Scientist: The target is an Fe-S oxidoreductase from Bacillales, possibly just one domain: MKFEIDEDAKQWIQSKGGQLMVKIVGVNACCAPGVQELLTLVGKPKDIGNYYEFRVGGLLIYVQRHITRKEKLILKLSGFGFFKAISVKIV

The starting antibody Fv is: VH: QVQLVQSGAEVKKPGESLKISCKGSGYDITESWIGWVRQKPGKGLEWVGIISAGDGDIRYSPSFQGLVTFSADKSSSTAYLQWSSLQASDTAIYYCARFQIGGSSLIAKVWGQGTTVTVSS VL: QSVLTQPPSASGTPGQRVTISCSGGSSIIGNNGVNWYQQLPATAPKLLIYNNNKRRSGVSDRFSGSKSGTSASLAISGLQSVDEADYFCAALDSSTEGYLFGGGTKLTVL

Modelled complex:
């Protein structure tokens, strides 16, 4: 798994405790096989056994096991004010 | 299957307090944003605000700041909307919805069935 | 104050193509992704289109969305009687740090 993380994204994640989880938005998966909608959440997952752990640039990034194929994740800071979040893309 | 199930209809008098609920099933609400949307009779949708159920961060719409209170109970997977003193103008259907934040978009993908609140003297 | 403006009504006959407009300022539609919700009578809203032009899984390809500048549009092709509903655009507003719905458009199928 490779990561590309913008500098402002790194700083924002660090300001929130330095931990990020990446997971699949799991709802009605029957209708979109092979298309994954991803989201990020600040912090450590409760079900840590379902995640791979990566140390990237002083950050701790948890990636849900289903996601950790030979892909690259691009992490960018997006949004504004209260609605800031880390966007994620698989490349 | 992810669902949001809201508490039943309420008939109240002005000045009374009220707390309505939105219970999530099929997912852990600590991993989501729960938003509230008001719809007055015959009117459009109004965003009331949003709570991050995991860390308790809250953003109220400026129009509702100081008028309502959000809370969440992680152990029961339930979000709450409260009034300390209802007004007749609070008569409406109140929806909860599971919101996603991504990039420049905020999306309500899953909606509760709505709770009808009627405030009349 | 920030607003998303929609025509209050629209109409068409079965099989026609109908469009519903949504306009706002640069801090709303200009900078932020537009979503479209359908509300059938006496039901909760349902997401149709998100992030301007992305269709939710399970939504008919008769529905499409687009955005140009500070204006967005929902198009419904092959109009059917079951499409008779209220339609709301929505977007974040950078200036208030909030979420806005348009006033809604009541679509009548004649």
């Amino acid at each position: 798994m490779k990561f590309e993380i913008d500098e402002d994204a790194k700083q924002w994640i660090q300001s929130k405790g330095g931990q990020l989880m990446v997971k699949i938005v799991g709802v009605n998966a029957c209708c979109a096989p092979g298309v994954q909608e991803l989201l990020t959440l600040v912090g450590k997952p409760k079900d840590i056994g379902n995640y791979y752990e990566f140390r990237v640039g002083g950050l701790l990034i948890y990636v849900q096991r289903h996601i950790t194929r030979k892909e690259k994740l691009i992490l960018k800071l997006s949004g504004f004010g209260f609605f800031k979040a880390i966007s994620v893309k698989i490349v | 299957q992810v669902q949001l199930v809201q508490s039943g209809a309420e008939v109240k008098k002005p000045g009374e307090s009220l707390k309505i609920s939105c219970k999530g099933s099929g997912y852990d609400i600590t991993e989501s944003w729960i938003g509230w949307v008001r719809q007055k009779p015959g009117k459009g949708l109004e965003w009331v605000g949003i709570i991050s159920a995991g860390d308790g961060d809250i953003r109220y719409s400026p129009s509702f700041q100081g008028l309502v209170t959000f809370s969440a109970d992680k152990s029961s997977s339930t979000a709450y909307l409260q009034w300390s003193s209802l007004q007749a103008s609070d008569t409406a259907i109140y929806y909860c919805a599971r919101f996603q934040i991504g990039g420049s978009s905020l999306i309500a993908k899953v909606w509760g069935q709505g709770t009808t609140v009627t405030v009349s003297s | 104050q920030s607003v998303l403006t929609q025509p209050p009504s629209a109409s068409g006959t079965p099989g026609q193509r109908v469009t519903i407009s949504c306009s706002g300022g640069s801090s709303i539609i200009g900078n932020n992704g537009v979503n479209w919700y359908q509300q059938l009578p006496a039901t909760a809203p349902k997401l149709l289109i998100y992030n301007n032009n992305k269709r939710r899984s399970g939504v008919s390809d008769r529905f499409s969305g687009s955005k140009s500048g500070t204006s967005a549009s929902l198009a419904i092709s092959g109009l059917q009687s079951v499409d008779e509903a209220d339609y709301f655009c929505a977007a974040l507003d950078s200036s208030t740090e909030g979420y806005l719905f348009g006033g809604g458009t009541k679509l009548t199928v004649l």

How does it sit?

Colleague: These structures and binding effects are model predictions, so experiments might disagree. Numbering runs sequentially along each chain; HC and LC mark the antibody's heavy and light chains, and unmarked residues are the target's.

HC Trp33, Ile50, Asp57 and Arg59 surround Phe82, while HC Trp47, Ile101 and Leu106 meet Phe83. LC Leu92, Ser94 and Glu97 lie against Phe80. Salt bridges join HC Asp28 to Lys46, HC Glu31 to Lys23, and HC Lys109 to Glu37.

Scientist: Is binding diminished in the LC S94Y+G98P mutant?

Colleague: Yes, it is predicted to be. In CDR-L3, LC Ser94 rests against Phe80 and LC Gly98 grazes Phe83, but the mutant has no reliable placement. A bulky ring or a rigid proline might disturb the loop, though neither can be singled out.

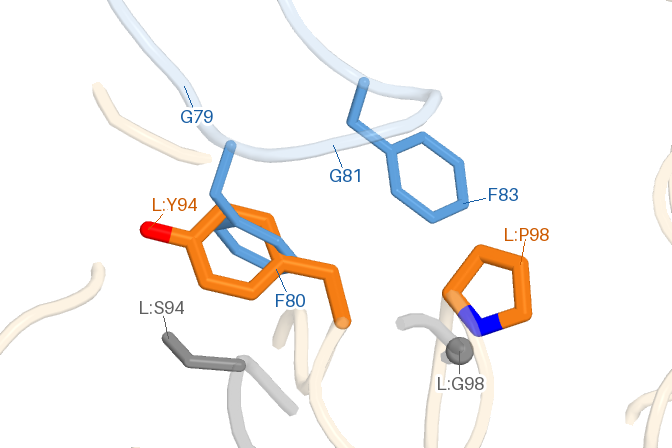
LC S94Y+G98P is overlaid on the earlier pose near Phe80 and Phe83, with old side chains gray, new ones orange and target residues blue. Only one of the repeated predictions is pictured each time, with dashes for its possible hydrogen bonds; the text counts only contacts that most of the models share.

Scientist: Does HC G102L+K109E sacrifice binding strength?

Colleague: No, predicted strength improves, and this becomes the working design. In CDR-H3, HC Gly102 has no steady contact, whereas leucine reaches Val25 and Leu39. HC Glu109 gives up the Glu37 salt bridge and only brushes Val25 and Val27, and HC Glu31 leaves Leu41. The new hydrophobic contact plausibly outweighs those losses, but the changes come together.

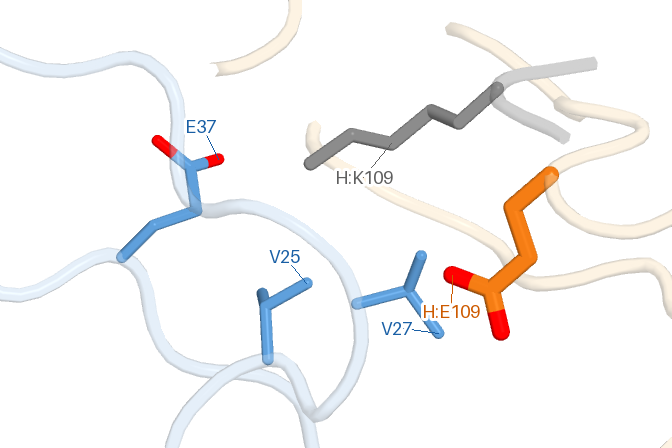
HC K109E is shown with Val25, Val27 and Glu37.

Scientist: What is the binding consequence of HC Q100G+LC R56K?

Colleague: Decline, as modelled. HC Gln100 lies against Leu39, a contact glycine cannot keep. LC position 56, in CDR-L2, merely trades a faint touch on Val27 for one on Gly26. The pose shifts, and despite gains at Lys84 and Lys16, LC Glu97 loses its hydrogen bond to the Phe82 backbone. Uncovering Leu39 may be the main cost.

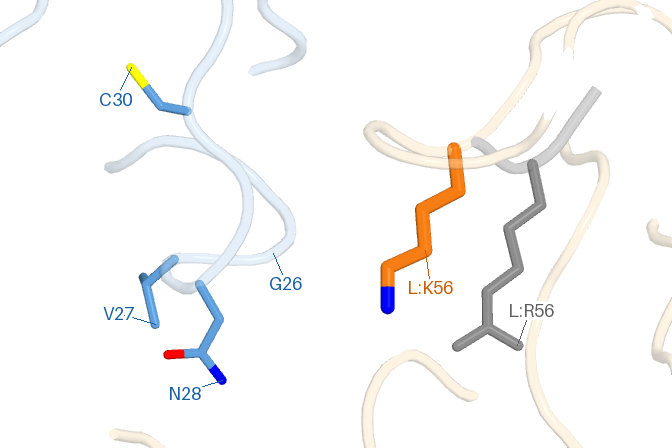
LC R56K is shown with Gly26, Val27, Asn28 and Cys30.

Scientist: Does HC G103V raise, lower or preserve binding?

Colleague: It preserves predicted binding, and the working design stands. The CDR-H3 glycine hardly reaches Ser78, while valine settles against Ser78 and Ser87. However, HC Ile101 loses Ala85 and HC Leu102 loses Val25, so gains and losses may cancel.

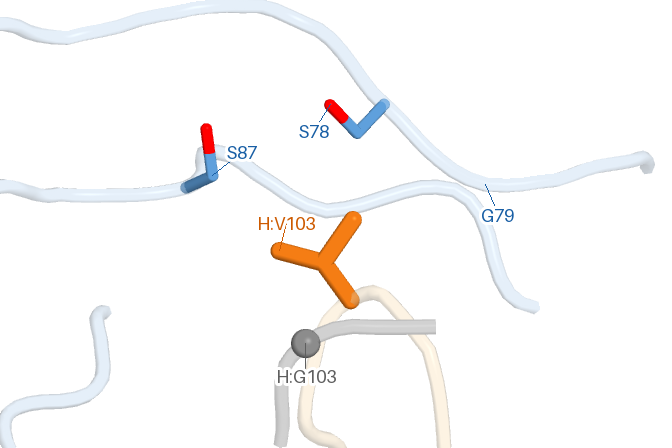
HC G103V is shown with Ser78, Gly79 and Ser87.

Scientist: Would LC S94D help or hurt the interaction?

Colleague: Hurt, by prediction. Aspartate touches Phe80 as serine does, but puts a negative charge beside a nonpolar ring and near LC Glu97, which may be costly. That glutamate's hydrogen bond to Phe82 disappears, as do the salt bridges to Lys46 and Lys23.

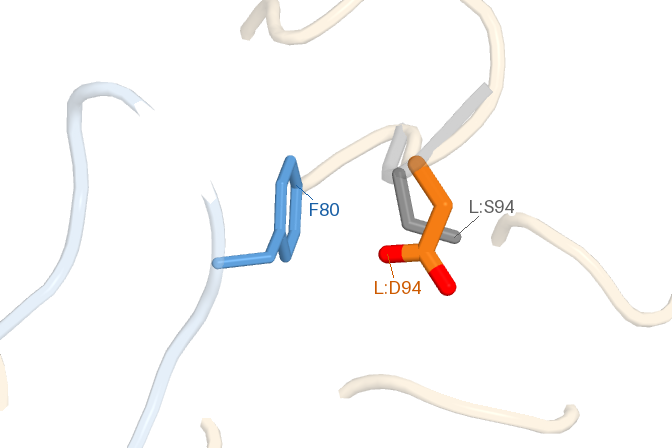
LC S94D is shown with Phe80.

Scientist: Is HC D28G favourable or unfavourable?

Colleague: Unfavourable in the model. This CDR-H1 aspartate both leans on Lys46 and pairs with its charge; glycine scarcely reaches it. The pose shifts, gaining contacts at Lys84 and Lys16 but losing the Lys23 bridge and some packing around Phe82 and Phe83. The side chain may steady this edge.

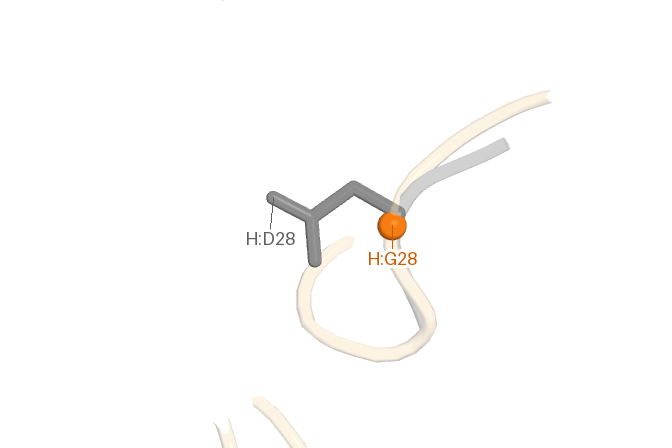
HC D28G is shown with the old binder overlaid on the new pose and no target residue close enough to draw.

Scientist: Is binding diminished with HC F99Y+I101F?

Colleague: Yes, it is expected to weaken. HC position 99 has no steady contact either way, and HC Phe101 meets Phe83 and Ala85 just as isoleucine does. HC Asp55 even gains a bridge to Lys16, so the contacts don't explain the decline.

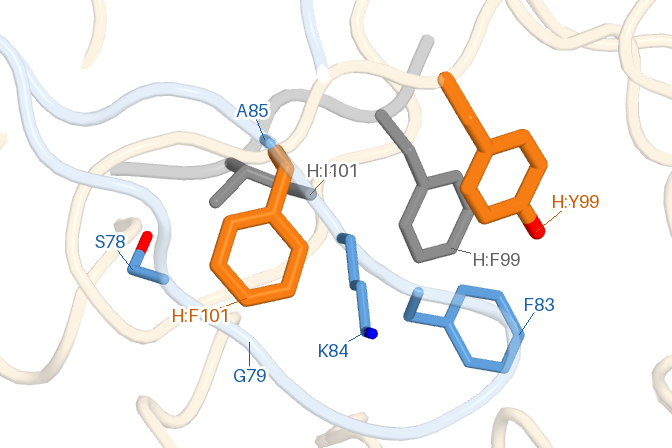
HC F99Y+I101F is shown with Ser78, Gly79, Phe83, Lys84 and Ala85.

Scientist: Does HC Q100H+I101L sacrifice strength?

Colleague: No, computed strength improves, and both changes join the working design. Histidine keeps glutamine's contact with Leu39, while leucine retains Ala85 and swaps Phe83 for Lys84. HC Trp33 also reaches Lys84, and HC Asp55 bridges to Lys16, though HC Glu31 loses Lys23. Those two gains also appear in weaker mutants, so the fit of CDR-H3 may matter more, with the credit shared between the changes.

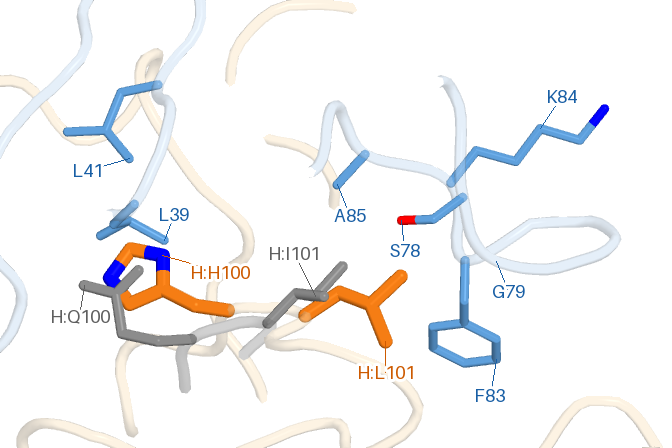
HC Q100H+I101L is shown with Leu39, Leu41, Phe83, Lys84 and Ala85.

Scientist: A verdict on the effect of HC I58T?

Colleague: None, as predicted. Isoleucine and threonine both just skim Phe82 from CDR-H2, so polarity here probably matters little. The isoleucine stays.

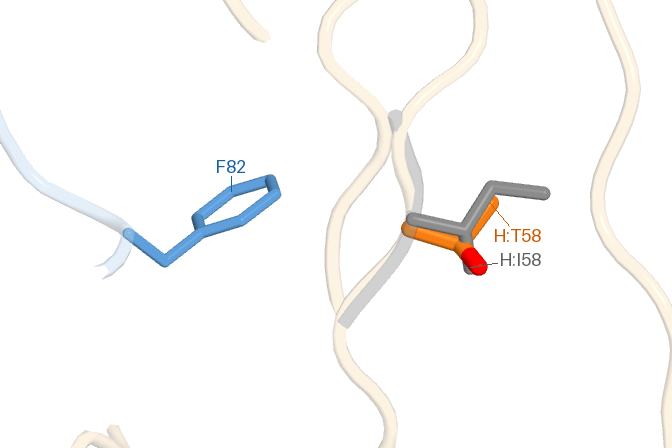
HC I58T is shown with Phe82.

Scientist: Does HC S32G+D57R raise, lower or preserve binding?

Colleague: It preserves it in the model, and isn't carried forward. HC position 32 only grazes Leu41 either way. HC Arg57 keeps aspartate's contact with Phe82 but brings positive charge near Lys16. HC Trp33 loses Lys84 while LC Arg56 gains Val27, perhaps evening things out.

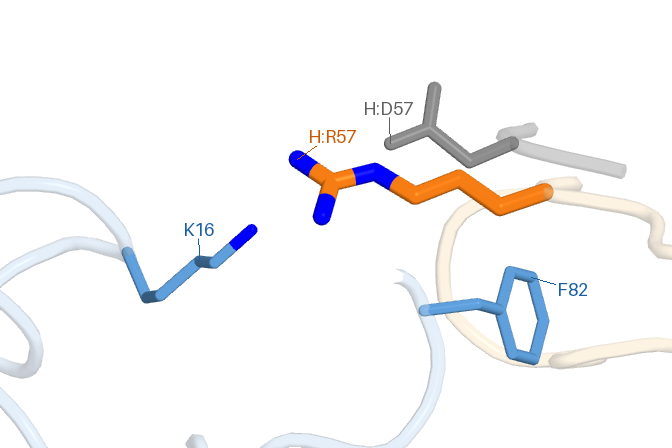
HC D57R is shown with Lys16 and Phe82.

Scientist: Would LC G98T help or hurt?

Colleague: Neither, the prediction suggests, so the glycine stays. Threonine, like glycine, only brushes Phe83. The loop seems to accommodate a small side chain without benefiting from it.

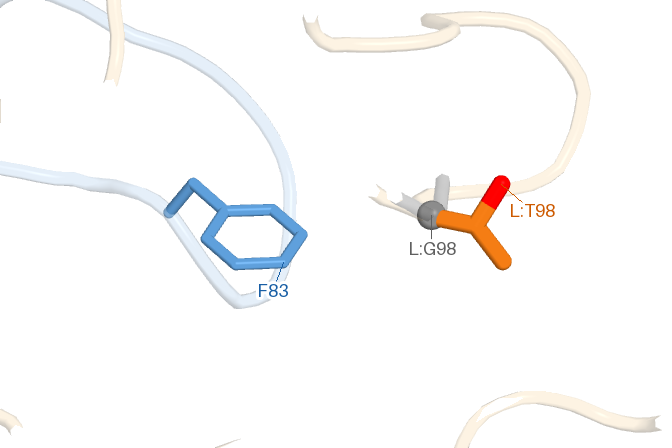
LC G98T is shown with Phe83.

Scientist: Is HC W33I+L101F favourable or unfavourable?

Colleague: Strongly unfavourable, as computed. HC Trp33 spans Phe82, Phe83 and Lys84, whereas isoleucine holds none of them. HC Phe101 keeps Ala85 but trades Lys84 for Phe83. The pose moves, and LC Lys54 loses its salt bridge to Glu37. Removing the broad indole ring probably costs much, although HC Phe101 also features in an earlier weaker mutant.

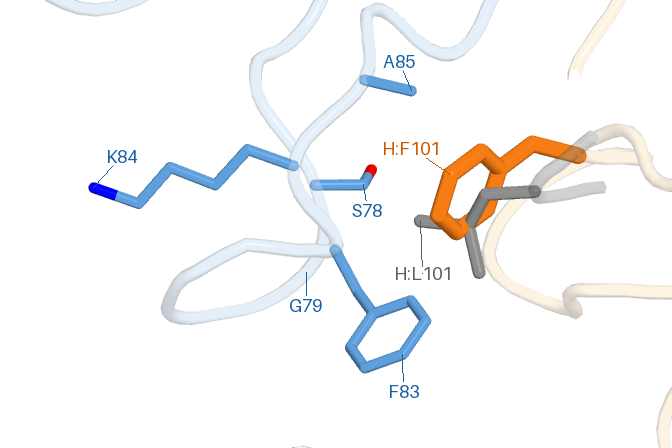
HC L101F is shown with Ser78, Gly79, Phe83, Lys84 and Ala85.

Scientist: Is binding diminished with HC I58T+H100F?

Colleague: No, predicted binding is about the same, and neither change is kept. HC Thr58 again skims Phe82, phenylalanine replaces histidine against Leu39, and LC Ser57 picks up Asn28. Leu39 apparently accepts either ring.

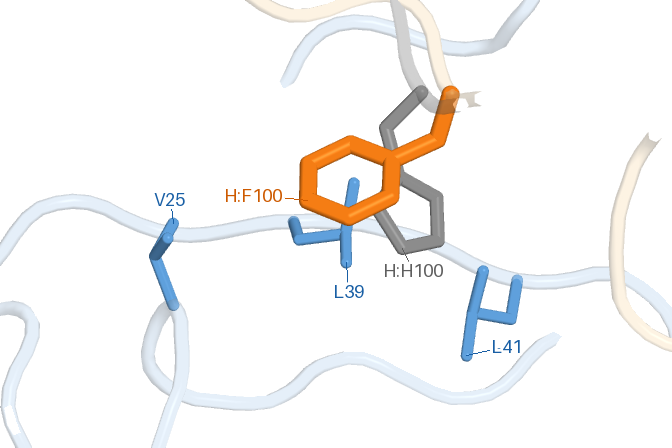
HC H100F is shown with Val25, Leu39 and Leu41.

Scientist: Does HC D28Y sacrifice strength?

Colleague: No, modelled strength improves, and tyrosine enters the working design. It gives up aspartate's salt bridge but stays against Lys46. An aromatic ring can lie along a lysine's hydrocarbon stem, and since glycine fares worse, covering Lys46 seems to matter more than matching its charge.

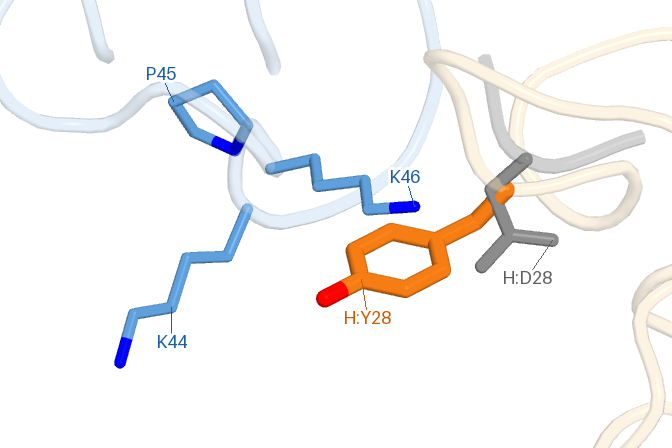
HC D28Y is shown with Lys44, Pro45 and Lys46.

Scientist: And HC R59V+L106S?

Colleague: Decline, and the predicted drop is large. HC Arg59 lies against Phe82 and HC Leu106 against Phe83; with both shortened, the model finds no dependable pose. Stripping cover from both rings is a likely cause, though each change's share is unknown.

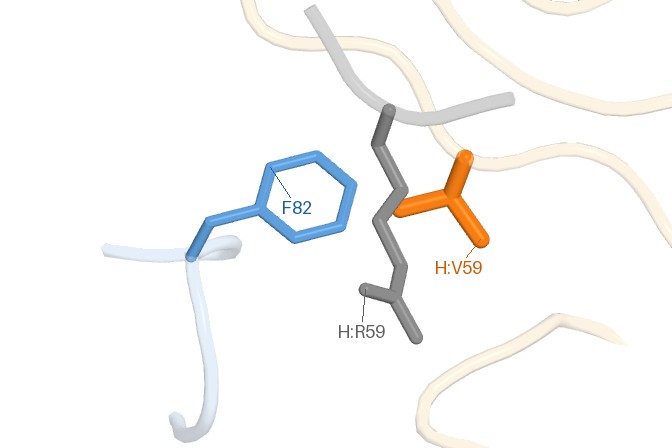
HC R59V is shown with Phe82.

Scientist: Which design is best overall?

Colleague: The one carrying HC D28Y+Q100H+I101L+G102L+K109E, with a confidently modelled interface and far better predicted binding than the start: VH: QVQLVQSGAEVKKPGESLKISCKGSGYYITESWIGWVRQKPGKGLEWVGIISAGDGDIRYSPSFQGLVTFSADKSSSTAYLQWSSLQASDTAIYYCARFHLLGSSLIAEVWGQGTTVTVSS VL: QSVLTQPPSASGTPGQRVTISCSGGSSIIGNNGVNWYQQLPATAPKLLIYNNNKRRSGVSDRFSGSKSGTSASLAISGLQSVDEADYFCAALDSSTEGYLFGGGTKLTVL

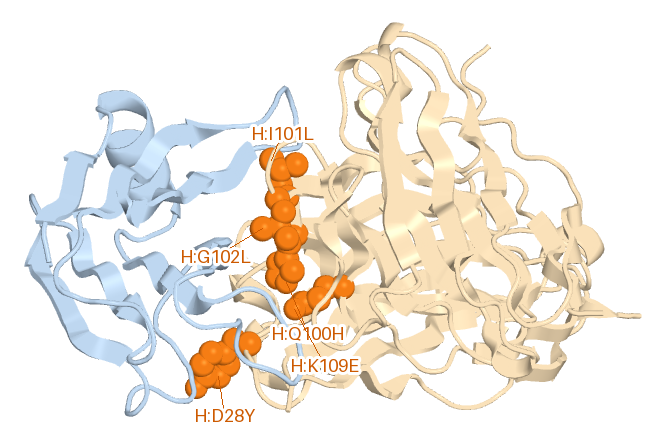
The final complex shows the target in pale blue, the binder in pale orange and the changed side chains as orange spheres.

Scientist: What does this target want from a binder?

Colleague: The predictions favour enclosing its Phe80, Phe82 and Phe83 loop with large side chains, notably HC Trp33, Arg59 and Leu106, supported by HC Trp47, HC Ile50 and LC Leu92. They favour leucines at HC 101 and 102, reaching Lys84 and Ala85 on one side and Val25 and Leu39 on the other. A ring at HC 100 suits Leu39, and tyrosine at HC 28 suits Lys46.

LC Glu97 hydrogen-bonds to the Phe82 backbone, while HC Asp55 and LC Lys54 pair with Lys16 and Glu37, though some salt bridges appear expendable. The predictions discourage aspartate at LC 94 and glycine at HC 28. With less certainty, because the changes come in pairs, they also discourage glycine at HC 100, phenylalanine at HC 101, combining tyrosine and proline in CDR-L3, and shrinking the side chains around Phe82 and Phe83.